The target was the propeptide of Tk-subtilisin from Thermococcus kodakarensis.

Target sequence: GEQNTIRVIVSVDKAKFNPHEVLGIGGHIVYQFKLIPAVVVDVPANAVGKLKKMPGVEKVEFDHQAVLP

Starting antibody Fv, numbered sequentially along each chain: VH: EVQLVESGPALVKPTQTLTLTCSFSGFPSSLSRLLISWIRQPPGKALEWLALIEIAPDRNYITYSSSLKTRLTISKDTSKSQVVLTMTNMDPVDTATYYCARLLISITGVGLAIDLWGRGTLVTVSS VL: QPVLTQPPSASGTPGQRVTISCSGSSSNIGGGDISWYQQVPGTAPKLLIYGDDKRPSGVPDRFSGSKSATSASLAISGLQSEDEADYYCAAIVDDGDDDGVFGGGTKLTVL

The two are predicted to dock like this:
Amino acid sequence: GEQNTIRVIVSVDKAKFNPHEVLGIGGHIVYQFKLIPAVVVDVPANAVGKLKKMPGVEKVEFDHQAVLP
Amino acid sequence: EVQLVESGPALVKPTQTLTLTCSFSGFPSSLSRLLISWIRQPPGKALEWLALIEIAPDRNYITYSSSLKTRLTISKDTSKSQVVLTMTNMDPVDTATYYCARLLISITGVGLAIDLWGRGTLVTVSS
Amino acid sequence: QPVLTQPPSASGTPGQRVTISCSGSSSNIGGGDISWYQQVPGTAPKLLIYGDDKRPSGVPDRFSGSKSATSASLAISGLQSEDEADYYCAAIVDDGDDDGVFGGGTKLTVL
């Protein structure tokens, strides 16, 4: 389909970021890291712009270079 | 090939400040995130995590071990592909092998791991 | 002082299955990623298990991990003499109130 779900790493400011707001753009939290301020989310590809604008979201990455070999 | 190399003094006197450098190479220059950690291991004892720094454009995430945070400073020099750790007021109990290591995020497996370790550098604190 | 507790030693004979435990709390084990590291004496540690139960490429499938709410376990089946090493669990936490990332280590002896 034209509106595929994609998996991204989202760097966050923990004081501002509310994980529940990801549901509001059609996504869900796959994992919340404890050591680093980041979450793995699945979102519709067309919602990436909304994700980048969420309070507390500092960076959104698609890059497989962050994946273990 | 991807490498992490620790450098610094082998001998430090009590009360002196230790400065260690981690040189990283073989990483793509456009890497969106690189997380570098320092870990130490006193002879015959367990691994002890010290600090973490993110190497990324326009991000400065740093965190320290809570028990050592008043003595530690970690910084980066991306133009030299280096991370620098300083530890103040060294004491003989700080004698250890100090490792620089990469913390990697797995999206496919969804996990975090220290997947690449430097060879370590032994720092002895003695008068 | 490690927040994660491991037995200081374990042993087995070639071909046996050995397990190494890692005990903690719901805050570090139940909510976090557990990883395991092998350290052959005189060398840097090597990653064996990440994400509680996943093996990176190049690690034999005789190494496996599991986790419950407050403990984790590394299992080594078909024990070999080269498995004689120190083994560390780690829970990766972002809370400055926790001082320990690594367990205290387990020395595995292959008899």

All structures and outcomes here were computed, so they reflect predicted interfaces and not measured affinities.

The first mutant, heavy L31R/light G31A, was predicted to bind about as well as the starting design, which remained the template. Neither could be placed reliably on the target, so no contacts could be assigned to these CDR-H1 and CDR-L1 positions.

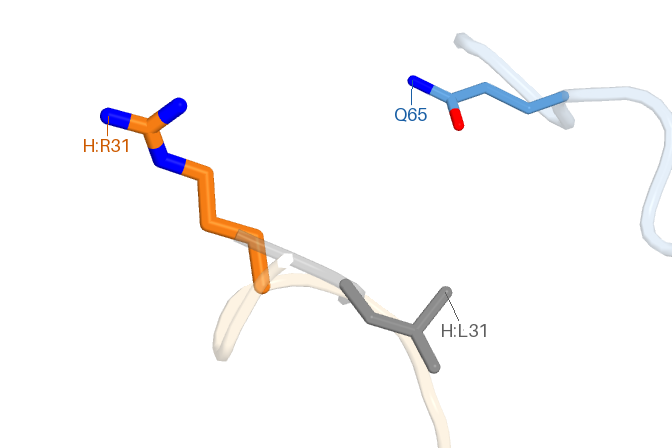
Heavy L31R is shown near target Gln65, with the old side chain gray, the new one orange and the target blue. Only one of the repeated predictions is pictured each time, with dashes for its possible hydrogen bonds; the text goes by what most predictions agree on, which may be fewer bonds.

Heavy P28S/Y61W left an equally good binder in the prediction, and the template stood. Removing a CDR-H1 proline and enlarging a CDR-H2 aromatic ring still gave no dependable binding orientation.

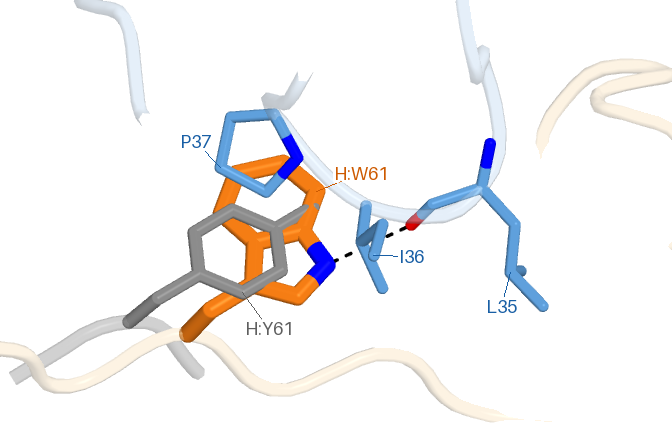
Heavy Y61W is shown with target Leu35, Ile36 and Pro37.

The computed verdict on heavy V110A/light D98P was improved binding, and this mutant became the template. A defined complex emerged, with light Pro98 in CDR-L3 resting against target Lys34 and Leu35, while heavy Ala110 in CDR-H3 made no consistent contact. Proline may have stiffened the loop and suited the leucine better than a charged aspartate, but neither mutation was tested alone.

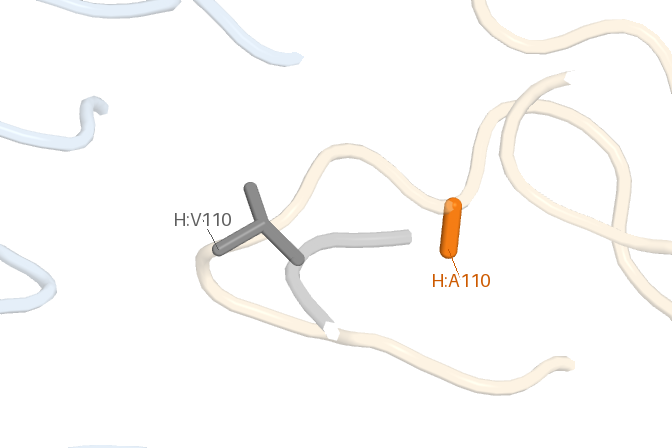
Heavy V110A is shown with the old binder laid onto the new pose and no target residue close enough to draw.

The heavy L31Q/I107V mutant was expected to bind about as tightly as the template and was not kept. Heavy Leu31 had lain against target Ala66, whereas glutamine only grazed target Gln65. In CDR-H3, heavy Val107 retained the isoleucine's contacts with target Arg7, Ile9 and Asp63, adding Val40 and a backbone hydrogen bond to Arg7. These and other shifts apparently balanced out.

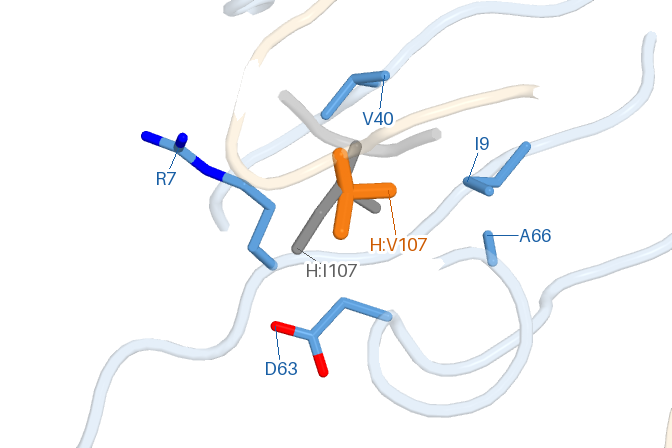
Heavy I107V is shown with target Arg7, Ile9, Val40, Asp63 and Ala66.

Heavy L35V/Y61R left a weaker predicted binder. Heavy Leu35 in CDR-H1 had touched target Ile36, and heavy Tyr61 had covered target Ile36 and Pro37. The mutant had no reliable placement, perhaps because a shorter side chain and a new charge fitted this nonpolar patch poorly.

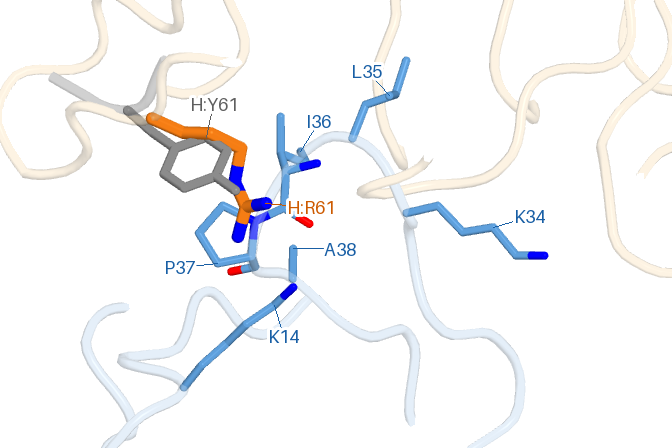
Heavy Y61R is laid onto the earlier pose, near target Lys34, Leu35, Ile36 and Pro37.

For heavy R33L/light I92S, the predicted verdict was reduced binding. Heavy Arg33 in CDR-H1 had formed a hydrogen bond to target Ser11 and a salt bridge with target Glu61, neither possible for a leucine side chain. Light Ile92 in CDR-L3 had leaned on target Lys34 and Leu35. The mutant's orientation was uncertain, and either change could have contributed.

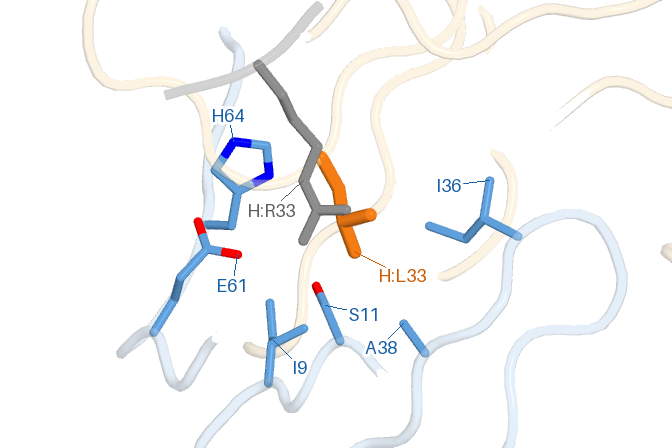
Heavy R33L is laid onto the earlier pose, near target Ile9, Ser11 and Glu61.

The heavy Y61D/light D33F mutant was predicted to bind less tightly than the template. No trustworthy complex formed. Aspartate would have put a charge where the ring had met target Ile36 and Pro37, while phenylalanine could not reproduce the hydrogen bond from light Asp33 in CDR-L1 to target Tyr31.

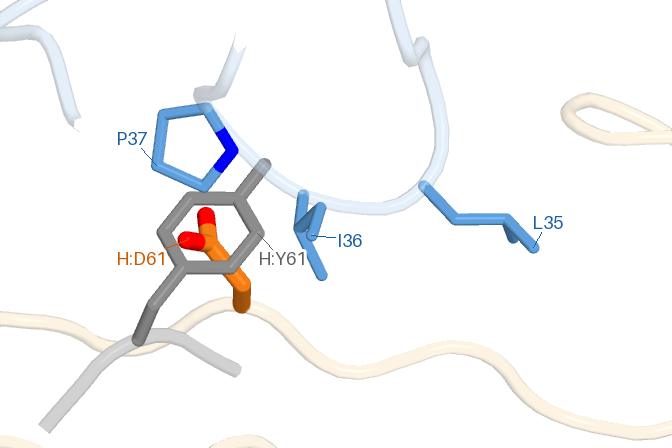
Heavy Y61D is shown with target Leu35, Ile36 and Pro37.

Heavy R33T/L104Y gave a weaker modelled binder, with no settled position on the target. Threonine was probably too short to replace arginine between target Ser11 and Glu61, and it lacked the charge. Heavy Leu104 in CDR-H3 had only brushed target Ala66 and Val67, leaving the tyrosine's effect unclear.

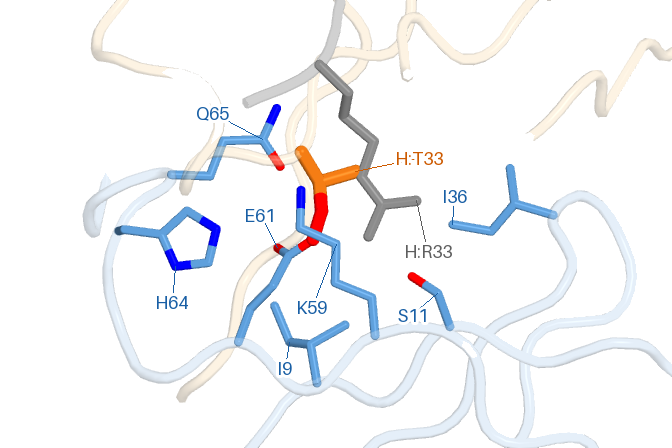
Heavy R33T is shown with target residues including Ser11, Lys59 and Glu61.

The verdict on heavy G111S/light D99Q was greatly improved predicted binding, and both mutations entered the template. Their own contacts explained little: heavy position 111 traded a glancing touch on target Tyr31 for one on Phe33, and light position 99 still only skimmed target Leu35.

More changed around them. Heavy Ala110 settled against target Tyr31 and heavy Leu112 against target Phe33, while heavy Tyr61 replaced heavy Thr63 in hydrogen bonding to the backbone of target Leu35. Light Asp33 lost its bond to target Tyr31, and light Pro98 left target Lys34. The gain may have come from reseating CDR-H3 against the two aromatic rings, although heavy L31Q/I107V had produced the same new contacts without benefit.

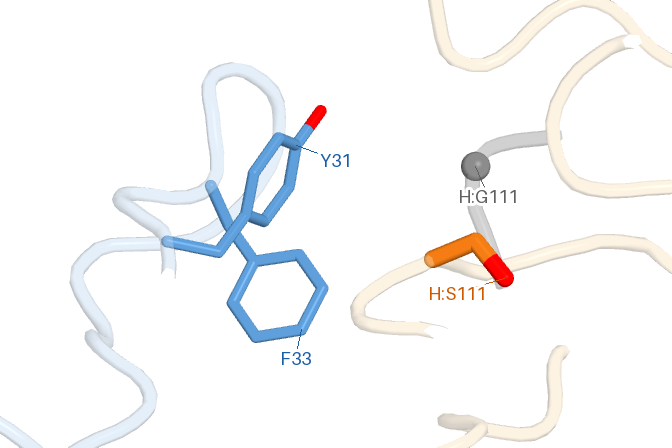
Heavy G111S is shown with target Tyr31 and Phe33.

The heavy R33I/light G100F mutant was expected to bind less tightly than this new template. Heavy Ile33 met target Ile9 and made a backbone hydrogen bond to target Glu61, but the salt bridge and the bond to target Ser11 were gone. Light Phe100 in CDR-L3 covered target Leu35 more fully than glycine had, apparently without compensating.

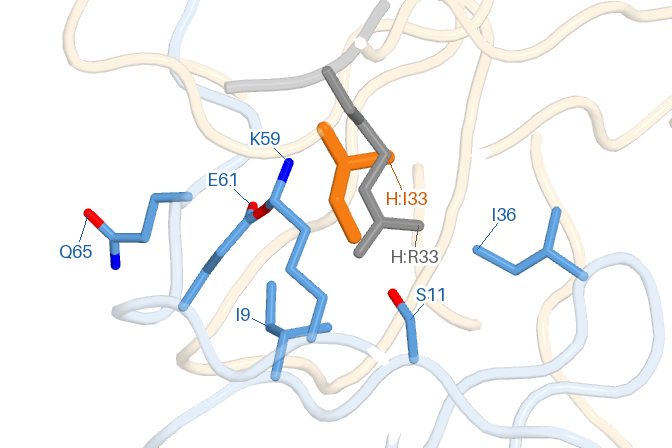
Heavy R33I is shown with target residues including Ile9, Ser11 and Glu61.

Heavy R33I/light G32N left a far weaker predicted binder that could not be positioned reliably. The arginine's polar group was again missing. Light Gly32 in CDR-L1 had scarcely reached target Lys34, so contacts did not explain the steeper decline.

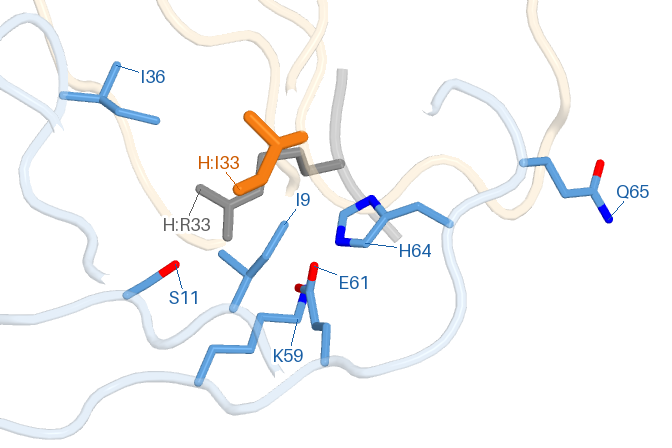
Heavy R33I is shown amid target Ser11, Glu61, His64 and their neighbors.

The computed verdict on heavy Y61M/L104V was sharply reduced binding. Methionine still lay against target Ile36 and Pro37 but lost both the packing and the hydrogen bond to target Leu35. Heavy Val104 kept target Leu68 and let go of Ala66. Nonpolar bulk alone seemed a poor substitute for tyrosine's ring and hydroxyl, though the shorter valine may have shared the cost.

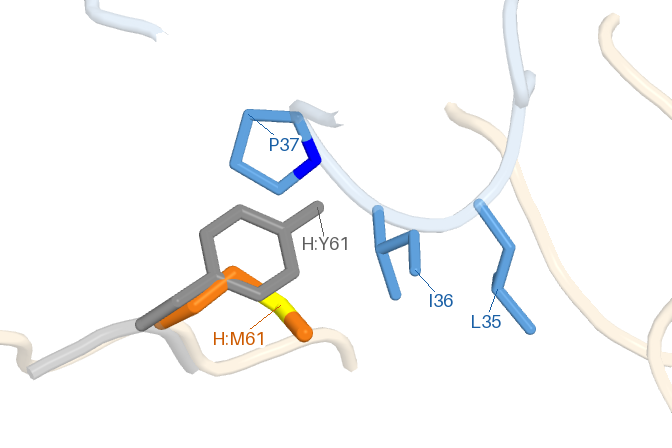
Heavy Y61M is shown with target Leu35, Ile36 and Pro37.

The heavy R59K/I107A mutant was predicted to hold the target less tightly than the template. In CDR-H2, lysine preserved the salt bridge with target Glu58 but lost arginine's contact with target Ser11. Heavy Ala107 met target Val40 in place of Arg7, Ile9 and Gln65. Heavy Ile105, Ala110 and Leu112 also lost packing, suggesting a broader loosening of CDR-H3.

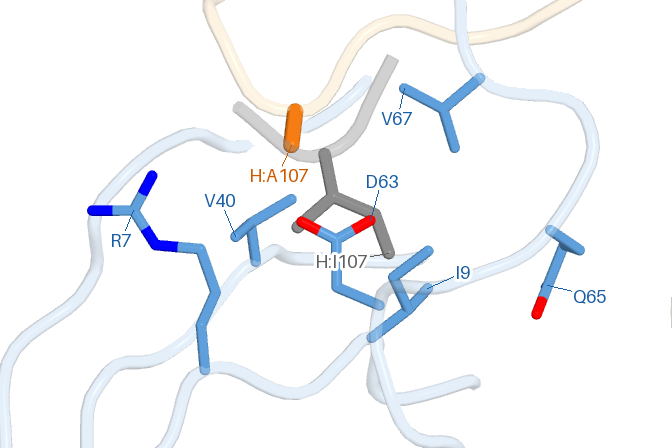
Heavy I107A is shown with target residues including Arg7, Ile9, Val40 and Gln65.

Heavy I105L/light G32E made for a weaker binder in the model. Leucine in CDR-H3 touched target Ile9, Phe33 and Ile36 just as isoleucine had, and glutamate, like glycine, hardly engaged target Lys34. The contacts did not account for the loss.

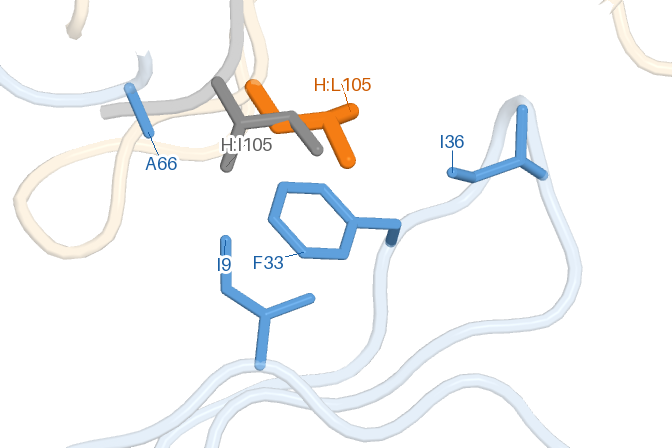
Heavy I105L is shown with target Ile9, Phe33, Ile36 and Ala66.

For light I92S/D97N, the predicted verdict was improved binding, and the pair was carried forward. Light Ser92 kept target Leu35 but released Lys34, which gained a backbone hydrogen bond from light Ser27. Light position 97 had no lasting contact before or after. Heavy Trp49 now reached target Leu35 and heavy Leu112 reached target Ile36, although heavy Leu104 lost target Ala66. The smaller serine may have let this target loop sit more snugly. Its presence here also pointed toward heavy R33L as the liability in their earlier pairing, albeit on a different template.

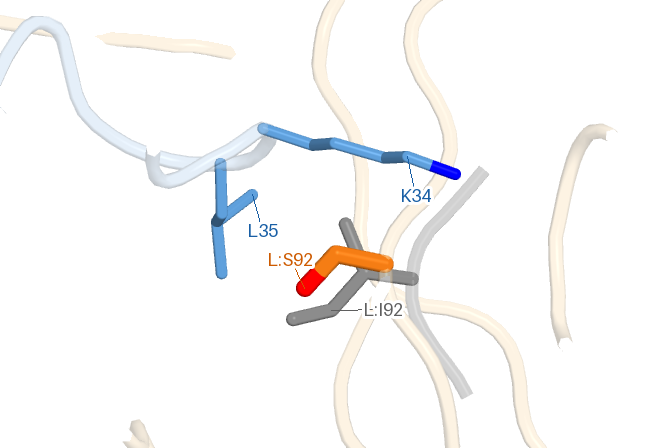
Light I92S is shown with target Lys34 and Leu35.

The heavy R33I/R59K mutant was expected to bind far less tightly than the updated template. It altered both arginines that had paired with target Glu61 and Glu58, and no credible complex remained. Lysine had preserved the latter bridge before, making the loss of heavy Arg33 the likelier cause.

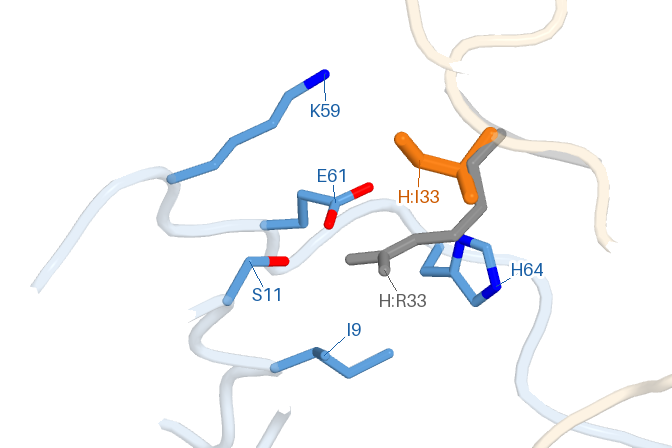
Heavy R33I is laid onto the earlier pose, near target Ser11, Lys59 and Glu61.

The best design therefore carried heavy V110A/G111S and light I92S/D97N/D98P/D99Q. It was predicted to bind far better than the start, with moderate confidence in its interface.

Final sequence: VH: EVQLVESGPALVKPTQTLTLTCSFSGFPSSLSRLLISWIRQPPGKALEWLALIEIAPDRNYITYSSSLKTRLTISKDTSKSQVVLTMTNMDPVDTATYYCARLLISITGASLAIDLWGRGTLVTVSS VL: QPVLTQPPSASGTPGQRVTISCSGSSSNIGGGDISWYQQVPGTAPKLLIYGDDKRPSGVPDRFSGSKSATSASLAISGLQSEDEADYYCAASVDDGNPQGVFGGGTKLTVL

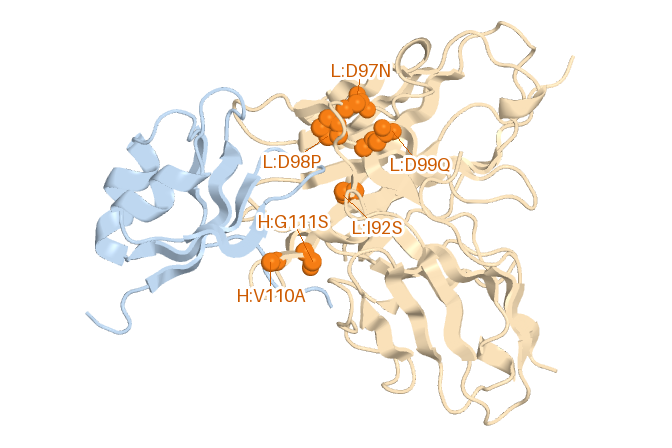
The whole final complex is shown with the target pale blue, the binder pale orange and the mutated side chains as orange spheres.

Overall, the predictions favored nonpolar cover for the target loop from Phe33 to Pro37, supplied by heavy Leu35, Trp49, Leu52, Ile105 and Leu112 and light Pro98. Heavy Tyr61 added both a ring and a hydrogen bond to that loop's backbone. On the target's strands, they favored long, positive side chains at heavy 33 and 59, facing Glu61 and Glu58, and a branched isoleucine or valine at heavy 107, against Arg7 and Ile9. Heavy Ala110 and light Asp33 held target Tyr31, while heavy Leu104 and light Tyr50 met target Leu68.

The predicted gains came with small side chains at heavy 110 and 111 and light 92, and with neutral replacements for the aspartates at light 97 to 99. Because mutations came in pairs, these individual preferences remained inferences. Once a defined complex had formed, the predictions disfavored every mutant that replaced heavy Arg33 or took the ring from heavy Tyr61, as well as those that trimmed heavy Leu35, Leu104 or Arg59 or cut heavy Ile107 down to alanine.